# Shaping a minibinder against a Gemmata TIGR03067 protein

The target is a TIGR03067 domain-containing protein from Gemmata, possibly a single domain of it: MWYFAIRTPEPRDDFGRFQGEWKLTVADREKQMPITVRVSGDKWTWLVGGTDQKRYAMTLRPDTNPKEIDLTQLTADDAPLQERRGESTGAVVLRGIYTIEGDKAKLVTAPSPLPRPTTFDADDGPPVWVLELQGR

The starting design is a 67-residue minibinder: SEKDEKFLKKVLSKEKYEKLKKHIKKSEKEFKEKGKDVDVMANAALFVQPTGNADEAIELLEKLAKQ

Co-folded model of the target and the binder:
Amino acid sequence: MWYFAIRTPEPRDDFGRFQGEWKLTVADREKQMPITVRVSGDKWTWLVGGTDQKRYAMTLRPDTNPKEIDLTQLTADDAPLQERRGESTGAVVLRGIYTIEGDKAKLVTAPSPLPRPTTFDADDGPPVWVLELQGR
Amino acid sequence: SEKDEKFLKKVLSKEKYEKLKKHIKKSEKEFKEKGKDVDVMANAALFVQPTGNADEAIELLEKLAKQ
Repeated sequence: MWYFAIRTPEPRDDFGRFQGEWKLTVADREKQMPITVRVSGDKWTWLVGGTDQKRYAMTLRPDTNPKEIDLTQLTADDAPLQERRGESTGAVVLRGIYTIEGDKAKLVTAPSPLPRPTTFDADDGPPVWVLELQGR
Repeated sequence: SEKDEKFLKKVLSKEKYEKLKKHIKKSEKEFKEKGKDVDVMANAALFVQPTGNADEAIELLEKLAKQ
């Protein structure tokens, strides 16, 4: 029966739920220009002005509460971007928490070595990302 | 917004924040010339968040305004 063979099953895990093209804005702001984010496998690509501007590798911990996400910034060659921190060098990692349900996701991140956010509601925290799925 | 301004002031030096704010106003004017009323401060906060790099954020704001 071709209907069942053609119909794409629902994603079974959050890694699958993130796949696709998303519109990214900052939560609770009006009148923004959204950013396009393409997620393919573990790779995130920010498109600004129609061109690839930033890439990340995604790692998920969906069994924590809140659920955790790491985004490791990549070079153009998909190697972890290294940044000098005084006398040491380390990967640029956004450590965050997320929710994802249906066509919507929400994230808040902080760059290492800052601690992972524990809430979406911090008064002076980093911007909260809202993602709206545009297509898979 | 006021929350985005607070965040940017927290993560940037005064000099870098004032530089960025000048470019936020420039970008808002450019959008307005295209008939769009855009709160660019929110986009700026999003672009600064990963690295705290105001110069990189300015480059991204310029690209955003051109689309």

The site spans strands carrying the target's L24, V26, I35, W46, V48 and W129, along with loops around R29 to M33 and A122 to P127. Binder helix 3 lies across the strands, flanked by helices 1 and 4. All structures and effects on binding here come from computer prediction, not laboratory measurement. Each mutant is compared with the current lead, initially the starting design.

## Helix 1 and the approaches to helix 3

Is the K3R, F7E mutant likely to gain or lose affinity? It is likely to lose a great deal. Binder F7 rests on target P126 and P127, while K3 only grazes the target. The mutant cannot be placed reliably, so its contacts are unknown. Trading an aromatic ring for a charge against prolines is a plausible cause, though the replacements are not tested separately.

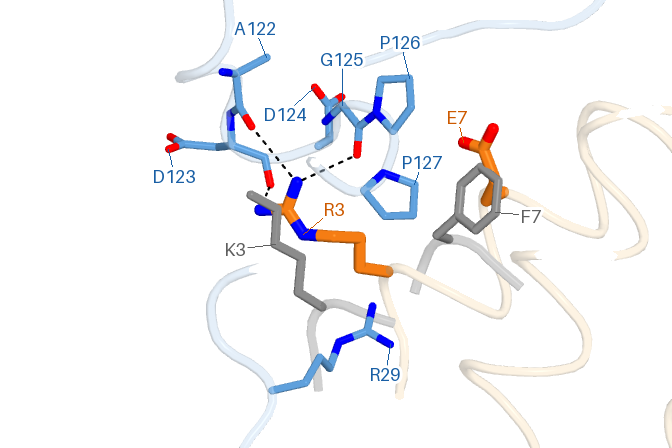
K3R and F7E near target R29, D123, P126 and P127, with old side chains gray, new ones orange and target residues blue. Dashes in these pictures mark polar contacts in a single prediction; the text goes by what most predictions agree on, which may be fewer bonds.

Consider D39N, in the loop before helix 3. Does it raise, lower or preserve binding? It is predicted to raise it. Asparagine keeps the backbone-to-backbone hydrogen bond with target K31 and also settles against that residue. Removing a negative charge near target E30 may help. This mutant becomes the current lead.

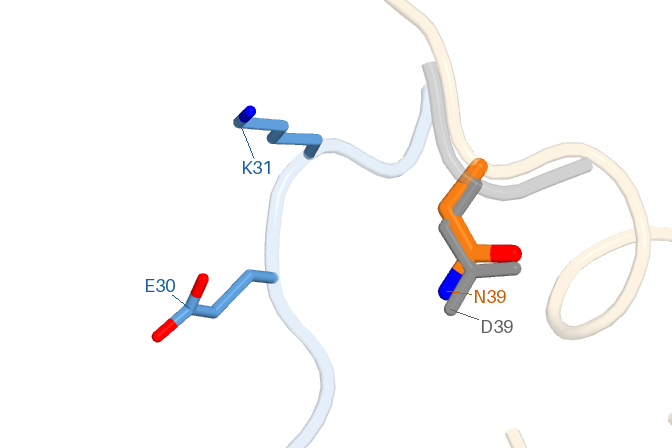
D39N beside target E30 and K31.

Is binding preserved with T51S, in helix 3? Yes, essentially, in the prediction. Threonine only brushes target Q73 and serine finds no consistent partner, so the lost methyl group probably contributes little. The current lead stays.

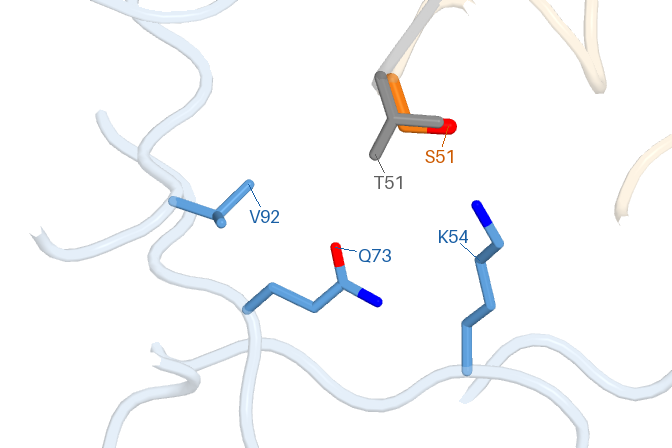
T51S with target K54, Q73 and V92.

## The flanking helices and the hydrophobic strands

Are F7M and Q67H together likely to gain or lose affinity? A large loss is likely. In the current lead, F7 covers target G125 to P127, and the terminal Q67 hydrogen-bonds to the backbone of target G49. Again no trustworthy placement emerges. Flexible methionine may be a poor substitute for a flat ring, but the histidine could also be responsible.

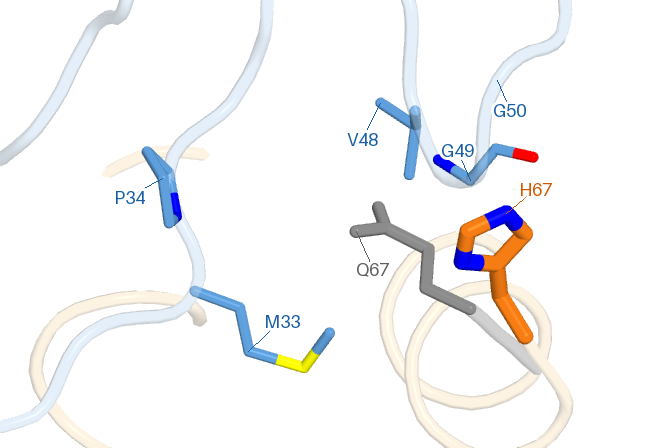
Q67H near target M33, V48 and G49.

Consider L60I with Q67L. Does binding rise, fall or hold? It is predicted to fall. Leucine 60, in helix 4, lies against target V48 and Q53, which isoleucine scarcely reaches. L67 still meets target G49, but its hydrocarbon side chain cannot supply glutamine's hydrogen bond. Binder F47 also loses touch with V48, suggesting a looser fit along this edge.

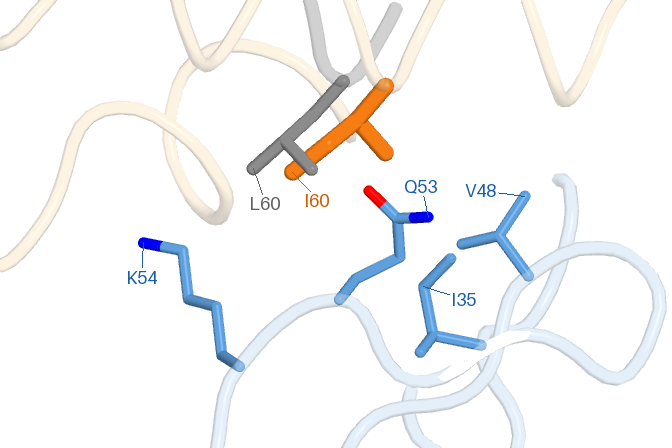
L60I facing target V48, Q53 and K54.

Is binding preserved in the K6R, F47Y mutant? No, the model has it sharply reduced. In helix 1, K6 leans on target D124, whereas arginine only skims D123. In helix 3, F47 fits against target I35, W46 and V48, and tyrosine loses W46. Its hydroxyl may be unwelcome on this greasy surface, though either replacement could carry the cost.

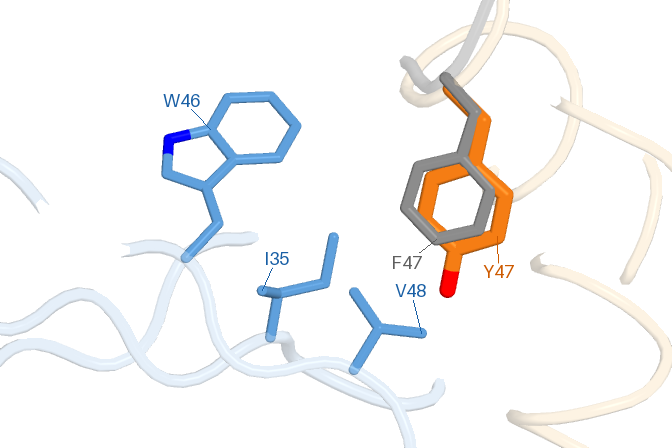
F47Y among target I35, W46 and V48.

What is likely for K63N with L64I in helix 4, a gain or a loss? A heavy loss of affinity is likely. Position 63 gives up lysine's contact with target Q53 for a hydrogen bond to D52, while I64 keeps leucine's partners, target M33 and V48. The contacts do not explain so large a drop, although both new residues generally favor helices less.

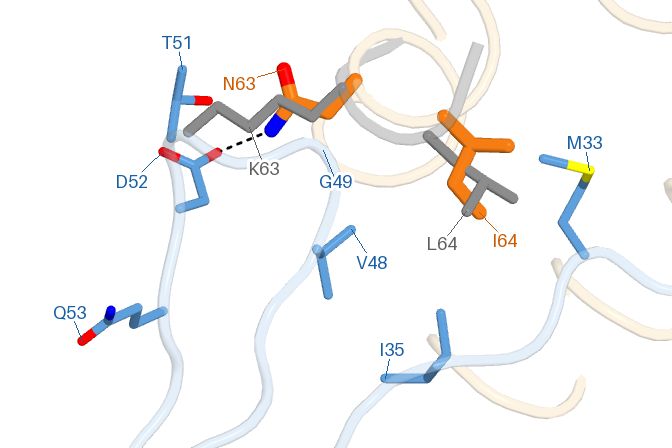
K63N and L64I near target M33, V48, D52 and Q53.

## Helix 3 and the rim of the site

Consider Q49V, in helix 3. Does it raise, lower or preserve binding? It lowers predicted binding greatly. Glutamine hydrogen-bonds to the backbone and side chain of target T109 and to W129, while lying against P126, P127 and W129. Short, nonpolar valine sustains none of this, and the binder shifts, making contacts elsewhere that fail to compensate. This lone replacement suggests that Q49 anchors the binder.

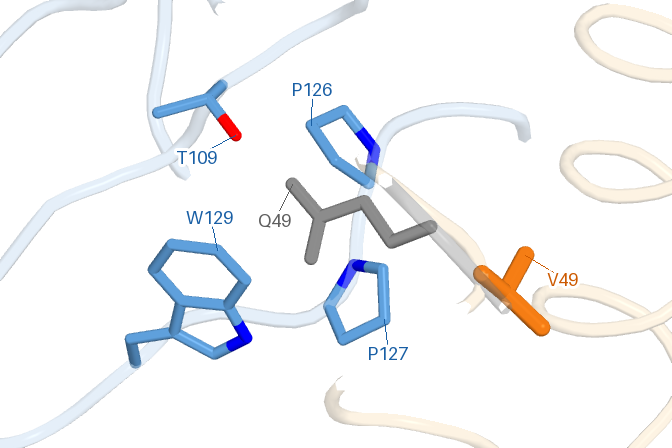
Q49V with target T109, P126, P127 and W129.

Does binding survive S1D with L60G? It is reduced, according to the prediction. The binder's first residue loses its hydrogen bond to target R29, despite aspartate's complementary charge. Glycine leaves target V48 and Q53 nearly untouched by position 60 and may also weaken helix 4. Binder K63 moves from Q53 to V48, apparently without making up the difference.

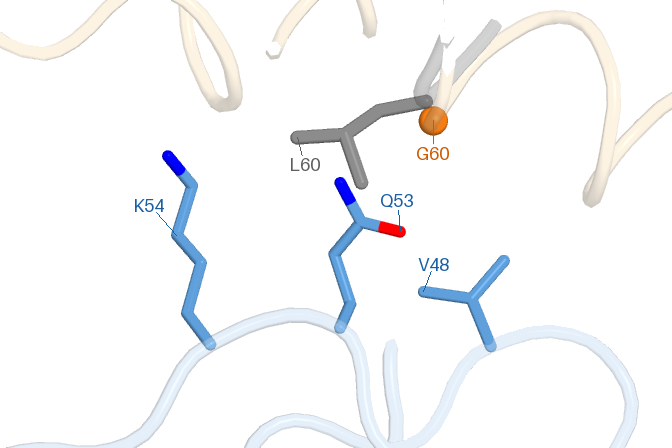
L60G opposite target V48, Q53 and K54.

Is affinity likely to climb or drop with K3I and K6D in helix 1? It is likely to drop steeply. In the current lead, K3 hydrogen-bonds to the backbone of target A122, and K6 rests against D124. The model finds no convincing arrangement for the mutant. Removing both lysines and adding an acid beside target D123 and D124 plausibly creates repulsion.

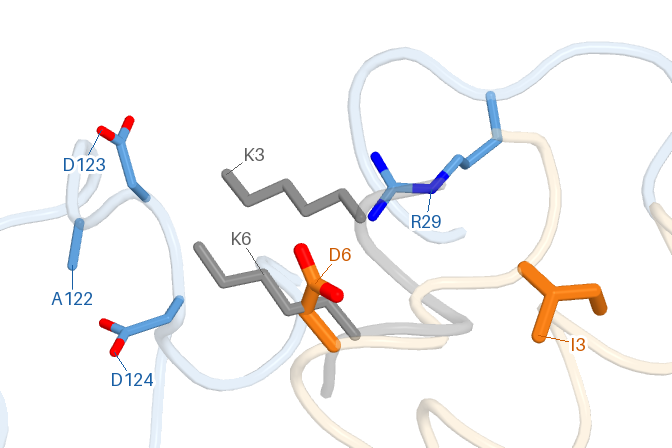
K3I and K6D, laid onto the earlier design's pose, near target A122, D123 and D124.

Consider P50I with T51S, both in helix 3. Is binding raised, lowered or preserved? The model says raised. Proline touches only target L94, whereas isoleucine also reaches W46, K54 and W129, and its backbone hydrogen-bonds to Y56. S51 stays marginal. Since T51S alone makes little difference, P50I is the probable source, perhaps through a better fit or relief from proline's backbone constraint. Both replacements enter the current lead.

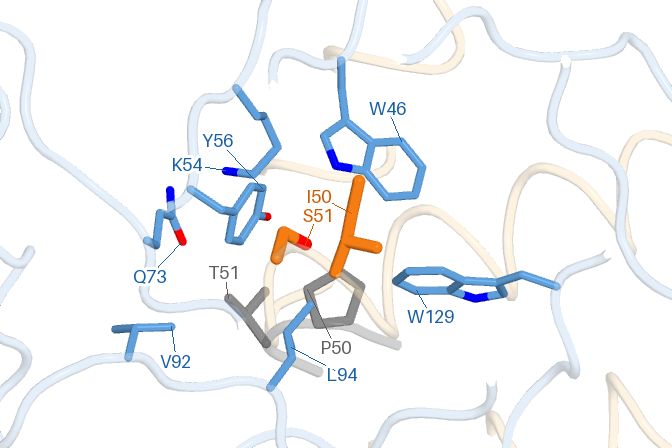
P50I and T51S with target W46, K54, Y56, L94 and W129.

Is binding preserved with L46Y and L60F? No, a large reduction is predicted. Binder L46, in helix 3, nestles among target L24, V26, W46 and W129, and tyrosine exchanges the W46 contact for I35. F60 leaves target V48 and Q53 for K54. Either ring may be too bulky for the space leucine occupies.

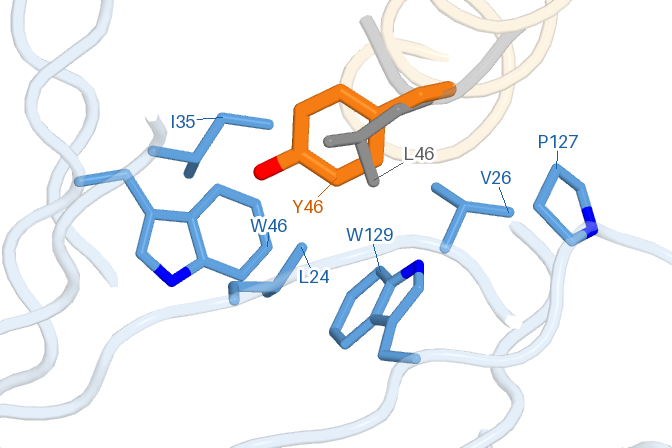
L46Y among target L24, V26, I35, W46 and W129.

Is the D37E, N43E mutant likely to gain or lose affinity? It is likely to lose some. Loop residue 37 keeps its salt bridge with target K31. At the start of helix 3, however, N43 touches target M33 and hydrogen-bonds to its backbone, while glutamate makes no lasting contact. A carboxylate cannot donate a hydrogen bond as an amide can, which may explain this. Binder N39 also loses contacts with target E30 and K31.

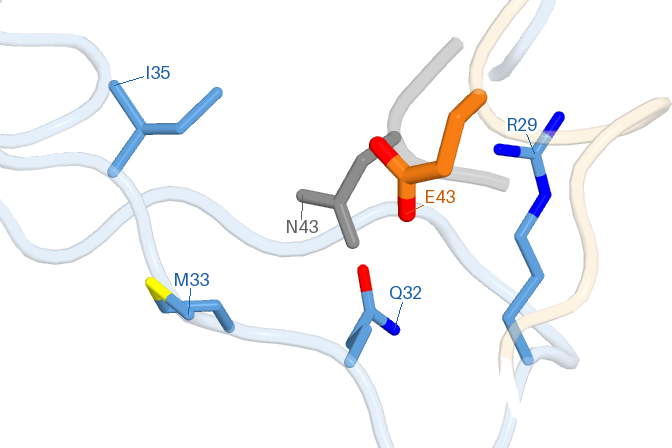
N43E near target R29, Q32 and M33.

Consider L46I with F47L. Do they raise, lower or preserve binding? They lower it greatly in the model. I46 keeps target L24 and V26 but loses both tryptophans, W46 and W129. L47 keeps target I35 but loses V48, and binder I50 parts from target L94. Both replacements are hydrophobic, so shape and reach appear to matter here as well.

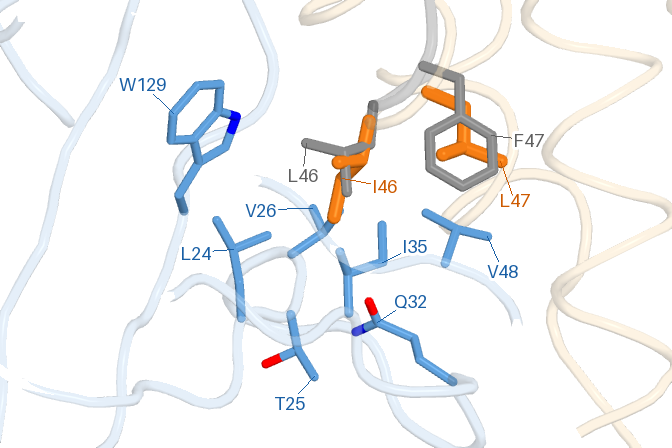
L46I and F47L facing target L24, V26, I35, V48 and W129.

Is binding preserved with A45M and I50A in helix 3? Yes, it is predicted to stay about the same. Alanine 45 hardly meets target P127, while methionine reaches both P127 and R29. A50 loses target L94 and W129 but retains W46, K54 and the bond from its backbone to Y56. A gain may offset a loss, or position 50 may benefit mainly from not being proline. The current lead is unchanged.

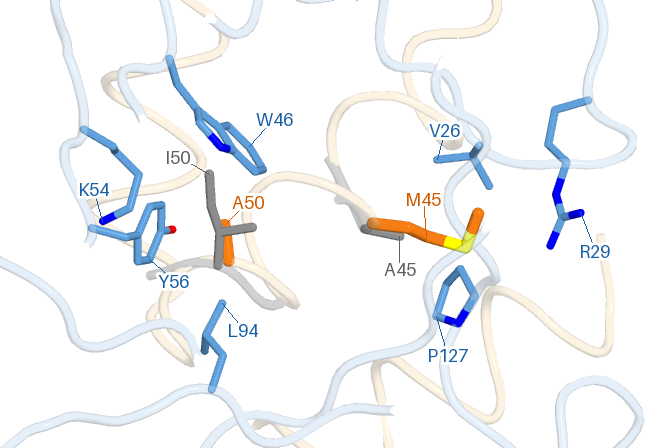
A45M and I50A with target R29, W46, Y56, L94 and P127.

## The target loops and the edge of the sheet

Are V11Y and N43H likely to gain or lose affinity? They are likely to gain it. In helix 1, valine only just reaches target L114, whereas tyrosine lies against P111 and L114 and hydrogen-bonds to the backbone of S112. H43 keeps asparagine's interactions with target M33 and adds contact with Q32. Both rings combine surface coverage with hydrogen bonding, so the credit cannot be divided. This mutant becomes the current lead.

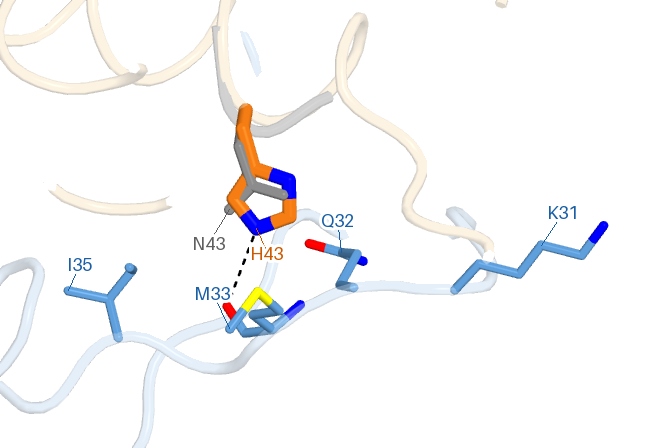
N43H beside target K31, Q32 and M33.

Consider D4E with Q49M. Does binding rise, fall or hold? It is expected to fall sharply. E4, in helix 1, keeps the salt bridge to target R29. M49 fills much of glutamine's space, but loses the hydrogen bonds to target T109, P127 and W129. Together with Q49V, this suggests that position 49 needs its polar amide as well as its length.

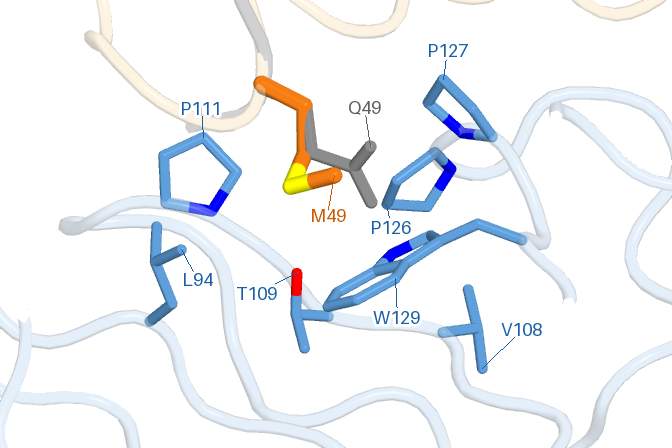
Q49M among target T109, P126, P127 and W129.

Is binding preserved with V38W and A42Y, where the loop enters helix 3? No, predicted binding is reduced. The larger residues find no new partners: position 38 still meets target M33, and position 42 target R29. Meanwhile binder F31 loses M33, and N39 loses its bond to the backbone of target E30, suggesting that the added bulk disturbs the neighbors.

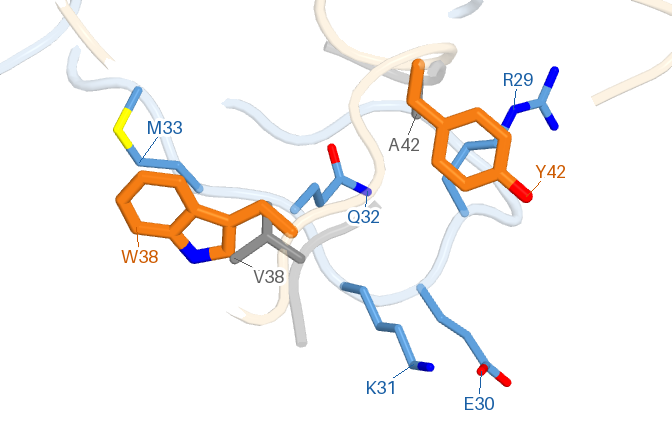
V38W and A42Y along the target loop from R29 to M33.

## What the target asks of a binder

The best design carries V11Y, D39N, N43H, P50I and T51S, and is predicted to bind far better than the start, with a confidently modelled interface: SEKDEKFLKKYLSKEKYEKLKKHIKKSEKEFKEKGKDVNVMAHAALFVQISGNADEAIELLEKLAKQ

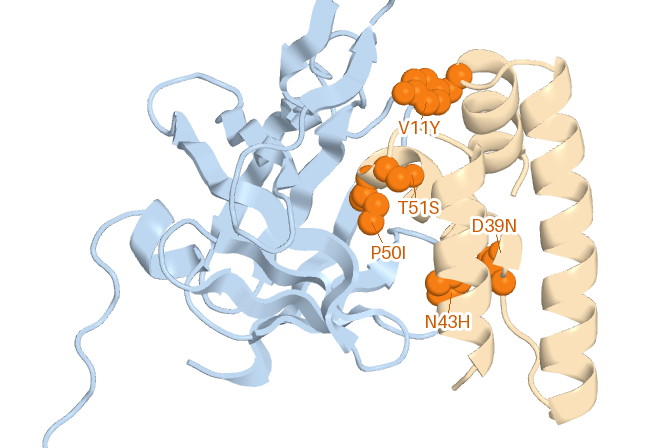
The whole final complex, with the target pale blue, the binder pale orange and side chains that differ from the start as orange spheres.

The predictions favor an interface centered on binder helix 3, with L46 and F47 fitted to the hydrophobic strands and Q49 hydrogen-bonding to target T109 and W129. Position 50 does well as isoleucine, and alanine is tolerated alongside M45. Position 51 accepts serine or threonine.

Around this center, they favor F7 and Y11 against the proline-rich loops, lysines facing the acidic A122 to D124 stretch, neutral hydrogen-bonding residues at 39 and 43, and leucines at 60 and 64 over target V48. Most of these preferences come from paired replacements and remain tentative.

The predictions argue against a nonpolar residue at 49, reshaping 46, 47 or 60, adding acids at 6, 7 or 43, and crowding 38 and 42 with large rings.